A nanobody against the helical face of an acyl carrier protein

The surface covered by this nanobody is a mostly helical face of an acyl carrier protein from Propionibacteriaceae, where a hydrophobic patch lies among charged side chains. All structures and changes in binding described here are computed, and none is measured.

Target sequence: MASTEEIRVDLAEIVNDVAGVAAEDVQLDKSFVDDLGVDSLSMVEIIYACEDKFGVSIPDEDSKNLKTVGDAVAYIERAQA

Starting nanobody: QVQLQESGGGLVQAGGSLRLSCAVSGSFRLIVREDWYRQAPGKQRELVASLDFFVPPEYADSVKGRFTITRDNAKNTVYLQMNSLKPEDTAVYYCHAEAFLSPGSPGAEDYWGQGTQVTVSS

Predicted structure:
């Protein structure tokens, strides 16, 4: 099982690859939309990449609730459990 | 593929109301954005209202407080409720969607309806 920080680091790489956000800016307290400027198309791509990378399922109704990096990391931790 | 079919256009007096419908059919993984655009004669097509998967609805300043965009997920239909209509709202209204067709697709594709005429008389 990956740790919170391991998941965050891997997520930061995905966010950088998809949306061009500097990986060091991808911190748990940051909002994807409001703080990091990730648009809705990139959010979908990030979610799909997370499903592949972490081997988890993120249904559409759950993905709407992933507002911050921390929300996403916590979701992935729970889904891997 | 996604198909969009508009309906509900017509002729209405100023101050009246119309509800436009955009029925969405076909195969897709996720529709991330659904919009209404309009184009009046001699003008560029403009965004009127937008429904986004992640953020609240957005409206053009000229229609705020008068128009409401909603979605009925059971019917895969997007509505534009247009109240307090004005002659300057006269235009062809187009439904537009951005949709991911399959998992792992690198990008969404754009789909447009054929348009429906709205005419507001004085």
């Amino acid at each position: 099982m990956a740790s919170t920080e391991e998941i965050r680091v891997d997520l930061a790489e995905i966010v950088n690859d998809v949306a061009g956000v500097a990986a060091e800016d991808v911190q748990l307290d940051k909002s994807f939309v409001d703080d990091l400027g990730v648009d809705s198309l990139s959010m979908v791509e990030i979610i799909y990449a997370c499903e592949d990378k972490f081997g988890v399922s993120i249904p559409d109704e759950d993905s709407k609730n992933l507002k911050t990096v921390g929300d996403a990391v916590a979701y992935i931790e729970r889904a891997q459990a | 593929q996604v198909q969009l079919q508009e309906s509900g256009g017509g002729l209405v007096q100023a101050g009246g109301s119309l509800r436009l419908s955009c029925a969405v059919s076909g195969s897709f993984r996720l529709i991330v954005r659904e919009d209404w655009y309009r184009q009046a004669p001699g003008k560029q097509r403009e965004l009127v209202a937008s429904l986004d998967f992640f953020v609240p609805p957005e409206y053009a300043d000229s229609v705020k407080g008068r128009f409401t965009i909603t979605r009925d997920n059971a019917k895969n239909t997007v509505y534009l409720q247009m109240n307090s209509l004005k002659p300057e709202d006269t235009a062809v209204y187009y439904c537009h969607a951005e949709a991911f067709l399959s998992p792992g697709s690198p990008g969404a594709e754009d789909y447009w309806g054929q348009g429906t005429q709205v005419t507001v008389s004085s």

Numbering runs sequentially along each chain, not by an antibody scheme. The target's patch comprises L41, M43, V44, I47 and Y48. The nanobody meets it with R29, L30 and V32 from CDR1, F54 from CDR2 and F100 from CDR3, while its D52 hydrogen-bonds to the adjoining target S40. Each variant is made from, and compared with, the current lead, initially the starting nanobody.

1. With L30->W and F54->T, predicted affinity is far lower. In the current lead, L30 rests on target V44, and F54 covers target S40, M43, V44 and I47. The variant cannot be placed reliably on the target. Threonine may leave the patch underfilled, or tryptophan may crowd it, but the two effects cannot be separated.

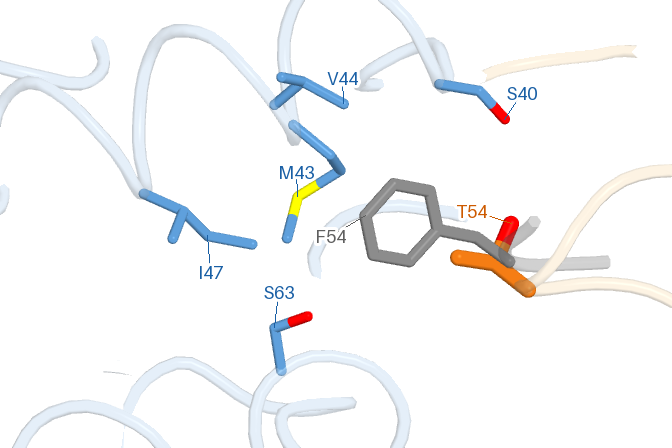
F54->T, laid onto the earlier pose beside target S40, M43, V44 and I47, with the old side chain gray, the new one orange and target residues blue. Each close-up shows one of several predicted models, with close polar atoms joined by dashes; the discussion ignores those that don't recur across predictions.

2. The single edit F100->M is computed to be unfavorable. The CDR3 phenylalanine lies against target L41, V44, E45 and Y48, and with methionine the binding orientation becomes uncertain. Both residues are hydrophobic, which suggests that the ring's breadth and rigidity matter.

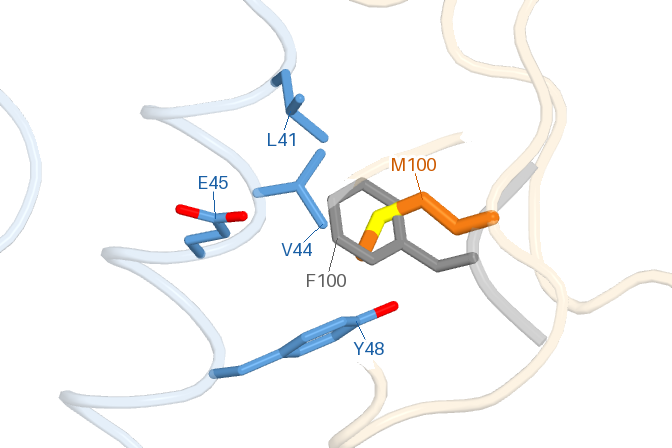
F100->M with target L41, V44, E45 and Y48.

3. Combining V32->H with F53->N makes the modelled interaction much weaker. V32 normally touches target S40, L41 and V44, while F53 in CDR2 lies along target D60 and K64. No dependable pose remains. A larger, polar histidine may fit poorly against the patch, although the asparagine could also contribute.

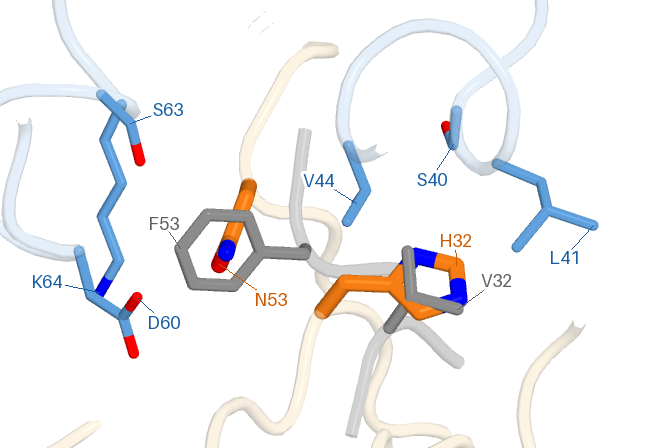
V32->H and F53->N with target S40, L41, V44, D60 and K64.

4. P103->R and S105->D, both in CDR3, give higher predicted affinity. Neither original residue holds a steady contact, nor does the new aspartate. The arginine, however, lies against target Y48 and E51 and forms salt bridges with target E51 and D52, while binder F100 loses contact with Y48. Charge pairing at this acidic rim is the likeliest source of the gain, though the edits are not tested separately. Both enter the current lead.

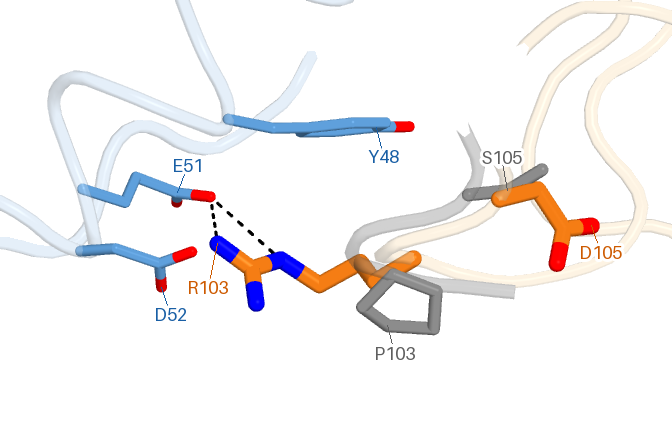
P103->R and S105->D with target Y48, E51 and D52.

5. The pair F54->D and F100->L is computed to be strongly unfavorable. It removes the rings that flank target V44, and the model no longer settles on a pose. Burying aspartate against the hydrophobic patch of an acidic protein should be costly, and leucine offers less surface than phenylalanine.

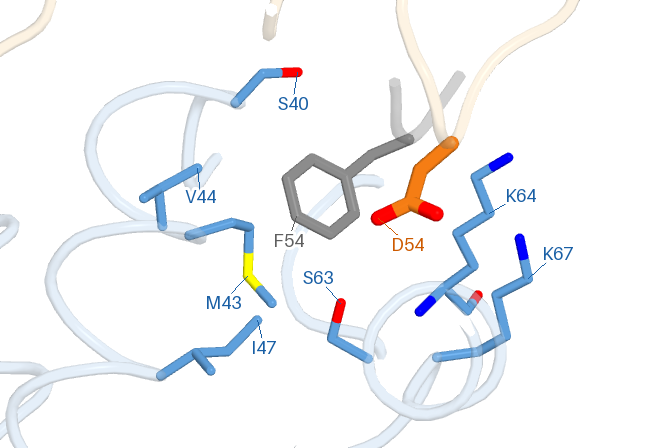
F54->D, laid onto the earlier pose, with target S40, M43, V44 and I47.

6. Predicted affinity is much lower after L30->A and V55->I. In the current lead, L30 contacts target V44 and V55, in CDR2, contacts target V33. The variant's placement is too uncertain to assign contacts. Alanine may be too short to reach V44, but the extra bulk of isoleucine cannot be ruled out as a cause.

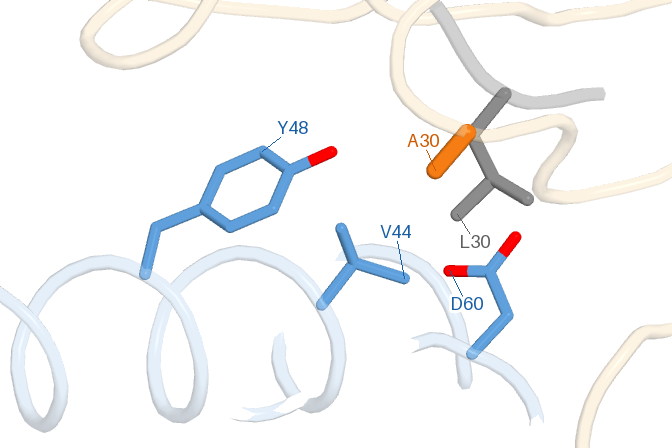
L30->A with target V44, Y48 and D60.

7. With P106->G, the modelled interaction gets stronger. The CDR3 proline only grazes target E45 and the glycine makes no lasting contact, so direct contacts do not explain the gain. A more flexible backbone may help the loop settle. The edit is kept.

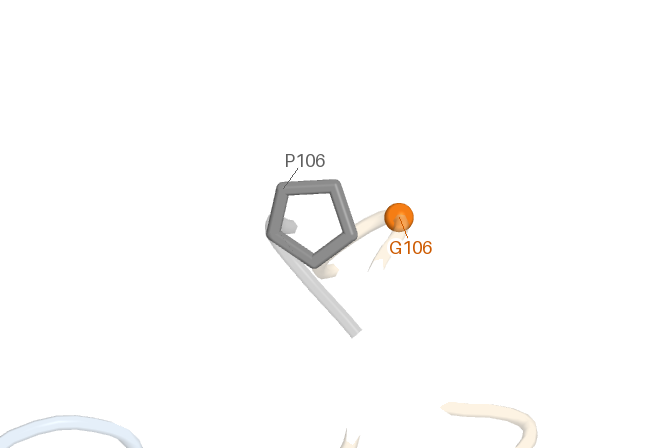
P106->G, with the old binder laid onto the new pose and no target residue near enough to draw.

8. F53->H with R103->H leaves predicted affinity essentially unchanged. H53 keeps the contacts with target D60 and K64 and adds hydrogen bonds to target S63 and the D60 backbone. H103 retains the arginine's packing and backbone hydrogen bond at target Y48, but replaces its salt bridges with a hydrogen bond to target E51. Elsewhere, binder L30 gains target D60 and binder V32 loses target L41. Gains and losses may cancel, and the current lead stays.

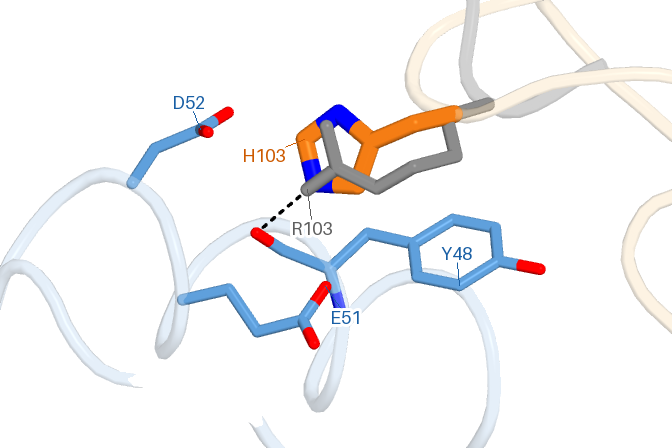
R103->H with target Y48, E51 and D52.

9. The neighboring edits F53->T and F54->V greatly weaken the modelled interaction. The two CDR2 rings span the target from D60 and K64 to the hydrophobic patch, and without them no convincing pose emerges. Short, branched side chains probably cannot cover the same ground.

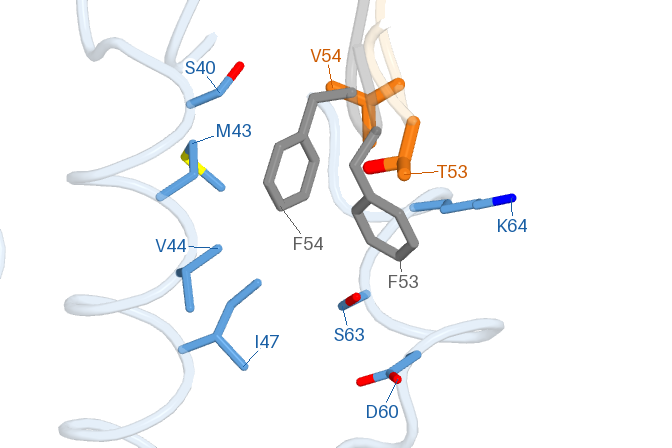
F53->T and F54->V, laid onto the earlier pose, with target M43, V44, I47, D60 and K64.

10. L30->W together with V32->W is computed to be highly unfavorable. The original CDR1 residues sit against target V44, S40 and L41, whereas the variant has no well-defined position. Tryptophan is hydrophobic too, so the likely problem is a lack of room for one or both indole rings.

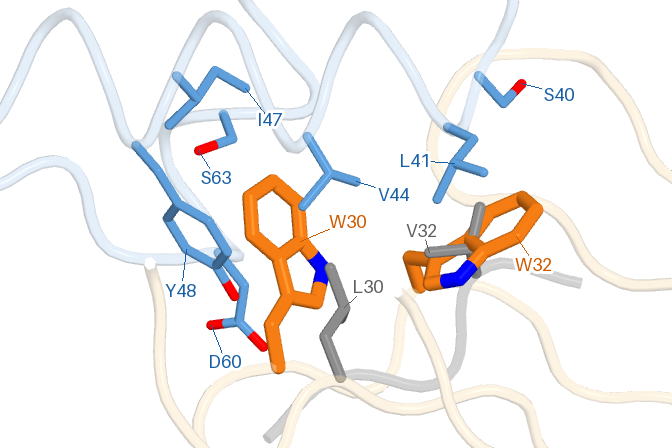
L30->W and V32->W with target S40, L41, V44 and Y48.

11. For R29->W and F54->I, predicted affinity is far lower. Tryptophan cannot reproduce the salt bridge that R29 makes with target D60 while lying on target Y48. Isoleucine keeps position 54 hydrophobic but lacks a flat face for the patch. With no trustworthy pose, either loss could be responsible.

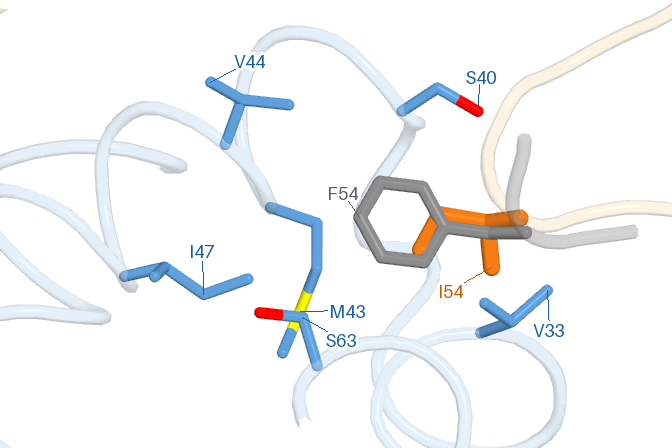
F54->I with target S40, M43, V44 and I47.

12. The modelled interaction gets weaker with S102->A and R103->L. Alanine gives up only the serine's marginal contact with target Y48. Leucine still rests on Y48, but loses the hydrogen bond to its backbone and the salt bridges to target E51 and D52. These polar losses are the more plausible cause.

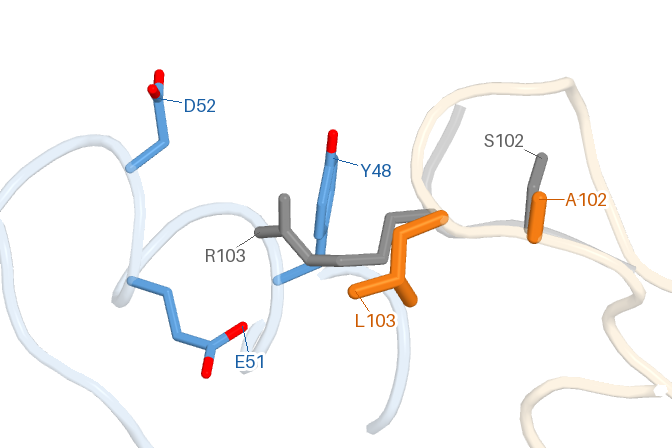
S102->A and R103->L with target Y48, E51 and D52.

13. R29->M and V55->F lower predicted affinity sharply. Methionine merely brushes target Y48 and D60, and the salt bridge is gone. F55 keeps the valine's contact with target V33 and extends to target D39 and S40. That wider contact may fail to repay the lost charge pair, or may itself crowd the interface.

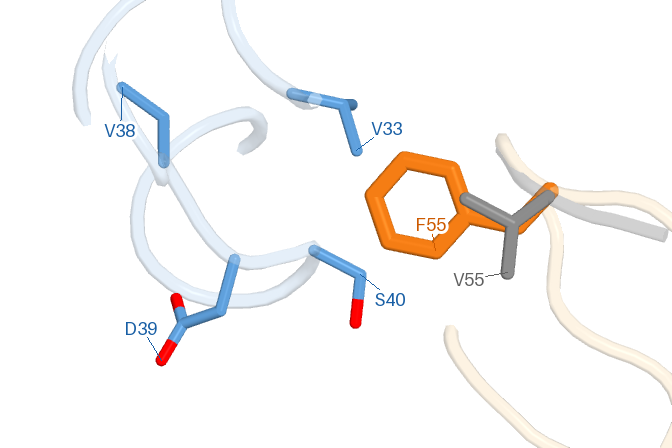
V55->F with target V33, V38, D39 and S40.

14. The variant carrying F53->M and E98->I is computed to be favorable. Methionine lies along target D60 and K64 as the ring did, and position 98 in CDR3 still only skims target L41. Binder L30 gains target D60, while binder V32 and V55 lose target L41 and V33, respectively. These shifts do not clearly explain the gain. Removing a negative charge near an acidic target may help, as may methionine's flexibility. Both edits are carried forward.

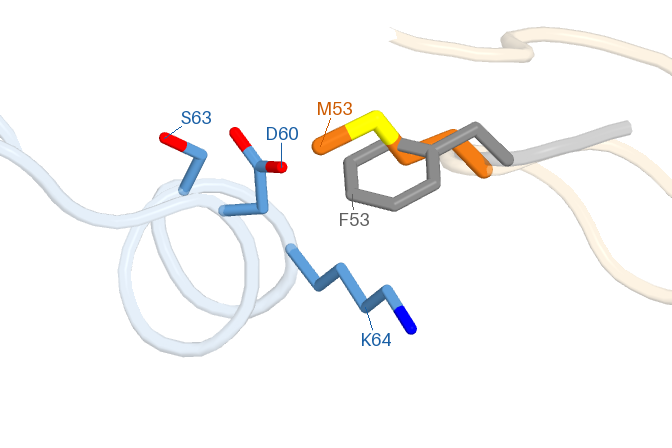
F53->M with target D60, S63 and K64.

15. F100->M, made on the current lead, gives lower predicted affinity. Methionine keeps target L41 and V44 but exchanges target E45 for Y48, and binder V55 regains target V33. As in variant 2, a flexible chain seems a poorer cover for this surface than a ring.

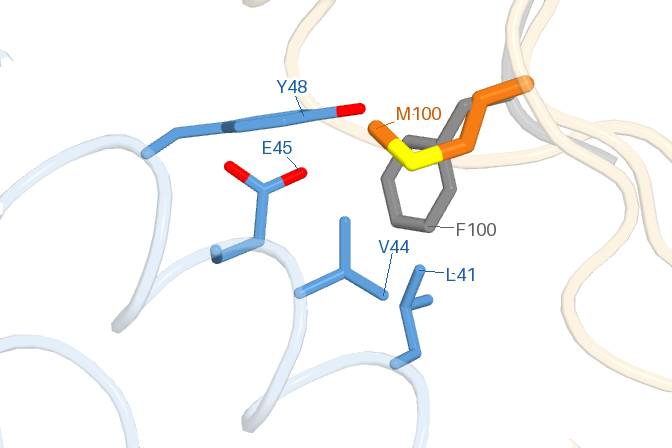
F100->M beside target L41, V44, E45 and Y48.

16. A108->T in CDR3 weakens the modelled interaction. Both side chains touch target L41, and binder V32 and V55 even recover target L41 and V33. The contacts do not account for the loss, although a larger, partly polar residue may suit the target leucine less well.

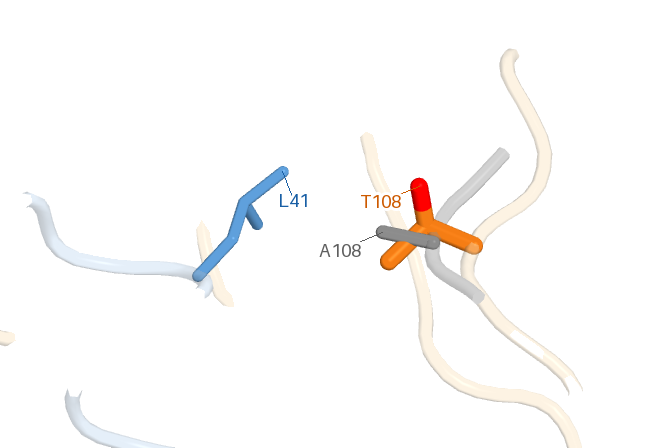
A108->T with target L41.

17. When F100->M and A108->T are combined, predicted affinity is far lower. M100 touches target V44 and Y48 but has lost target L41 and E45. T108 stays on L41, and binder V32 loses V44. Each edit is unfavorable alone, and their costs appear to accumulate around the same part of the patch.

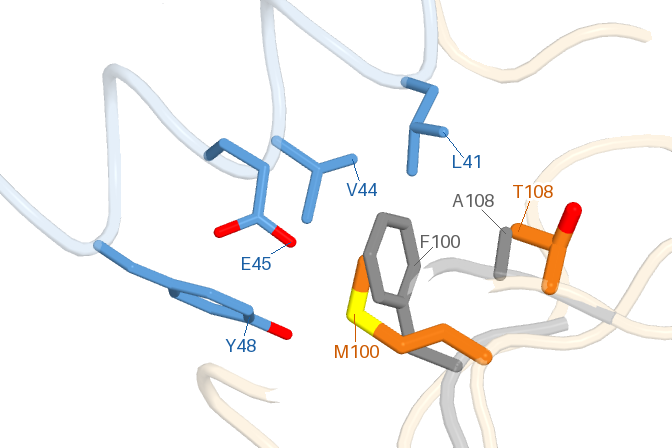
F100->M and A108->T with target L41, V44, E45 and Y48.

18. R33->E with F100->M is computed to be strongly unfavorable. Methionine again trades target E45 for Y48, and binder V32 loses target V44. Binder position 33, in CDR1, has no steady target contact before or after. The loss exceeds that of F100->M alone, suggesting that the charge reversal adds a cost, perhaps by repelling the acidic target or shifting the loops.

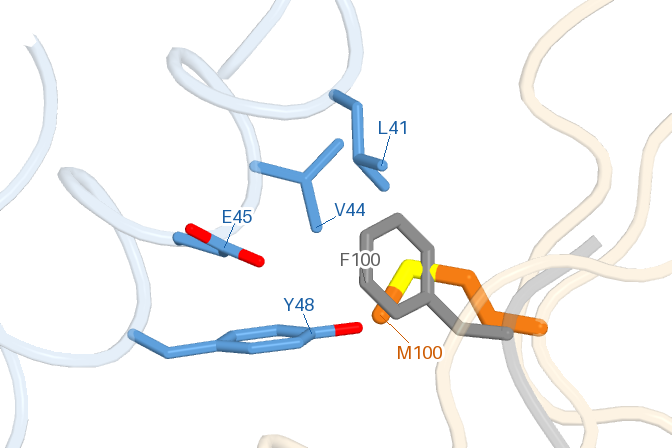
F100->M near target L41, V44, E45 and Y48.

19. After R103->T, the modelled interaction is weaker. Threonine maintains contact with target Y48, but not the hydrogen bond to its backbone or the salt bridges with target E51 and D52. This single edit isolates the arginine's contribution and suggests that touching Y48 is only part of it.

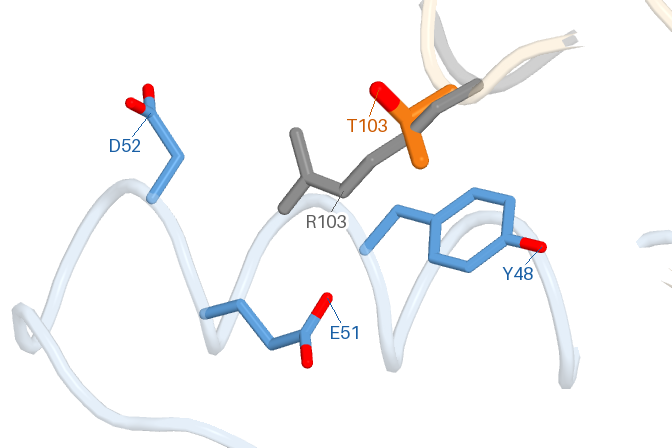
R103->T with target Y48, E51 and D52.

The best design overall is variant 14, which carries F53->M, E98->I, P103->R, S105->D and P106->G. Its predicted affinity is far higher than that of the starting nanobody, although its interface is modelled with only moderate confidence.

Final nanobody: QVQLQESGGGLVQAGGSLRLSCAVSGSFRLIVREDWYRQAPGKQRELVASLDMFVPPEYADSVKGRFTITRDNAKNTVYLQMNSLKPEDTAVYYCHAIAFLSRGDGGAEDYWGQGTQVTVSS

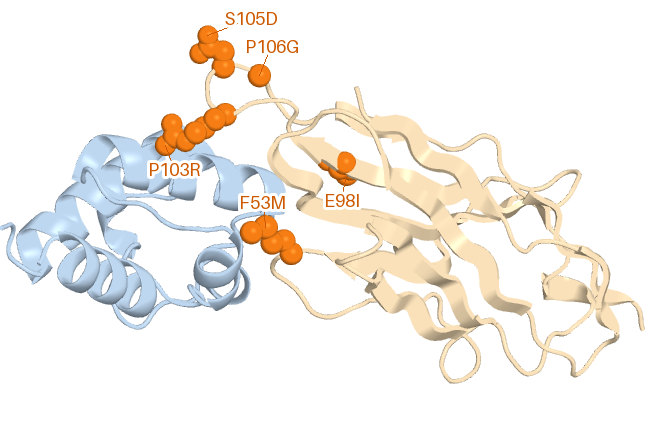
The final complex, with the target pale blue, the binder pale orange and side chains that differ from the start as orange spheres.

Against this target, the predictions favor a closely fitted hydrophobic center with positive charge at its edges. The center is carried by phenylalanines at binder positions 54 and 100, which together cover target L41, M43, V44 and I47, supported by the modestly sized binder L30, V32 and A108. Single edits back the choice of F100 and A108, whereas the case for F54, L30 and V32 rests on paired edits.

At the edges, the predictions favor arginine at binder position 103 for target E51 and D52, and probably at position 29 for target D60. Binder position 53 appears more tolerant, accommodating phenylalanine, methionine or histidine, and glycine is preferred to proline at 106. The changes to avoid, on this computed evidence, are replacing the central rings, putting bulky or polar residues at the snug aliphatic positions, and exchanging the binder's arginines at 29, 33 or 103 for the hydrophobic, small or acidic residues tried here.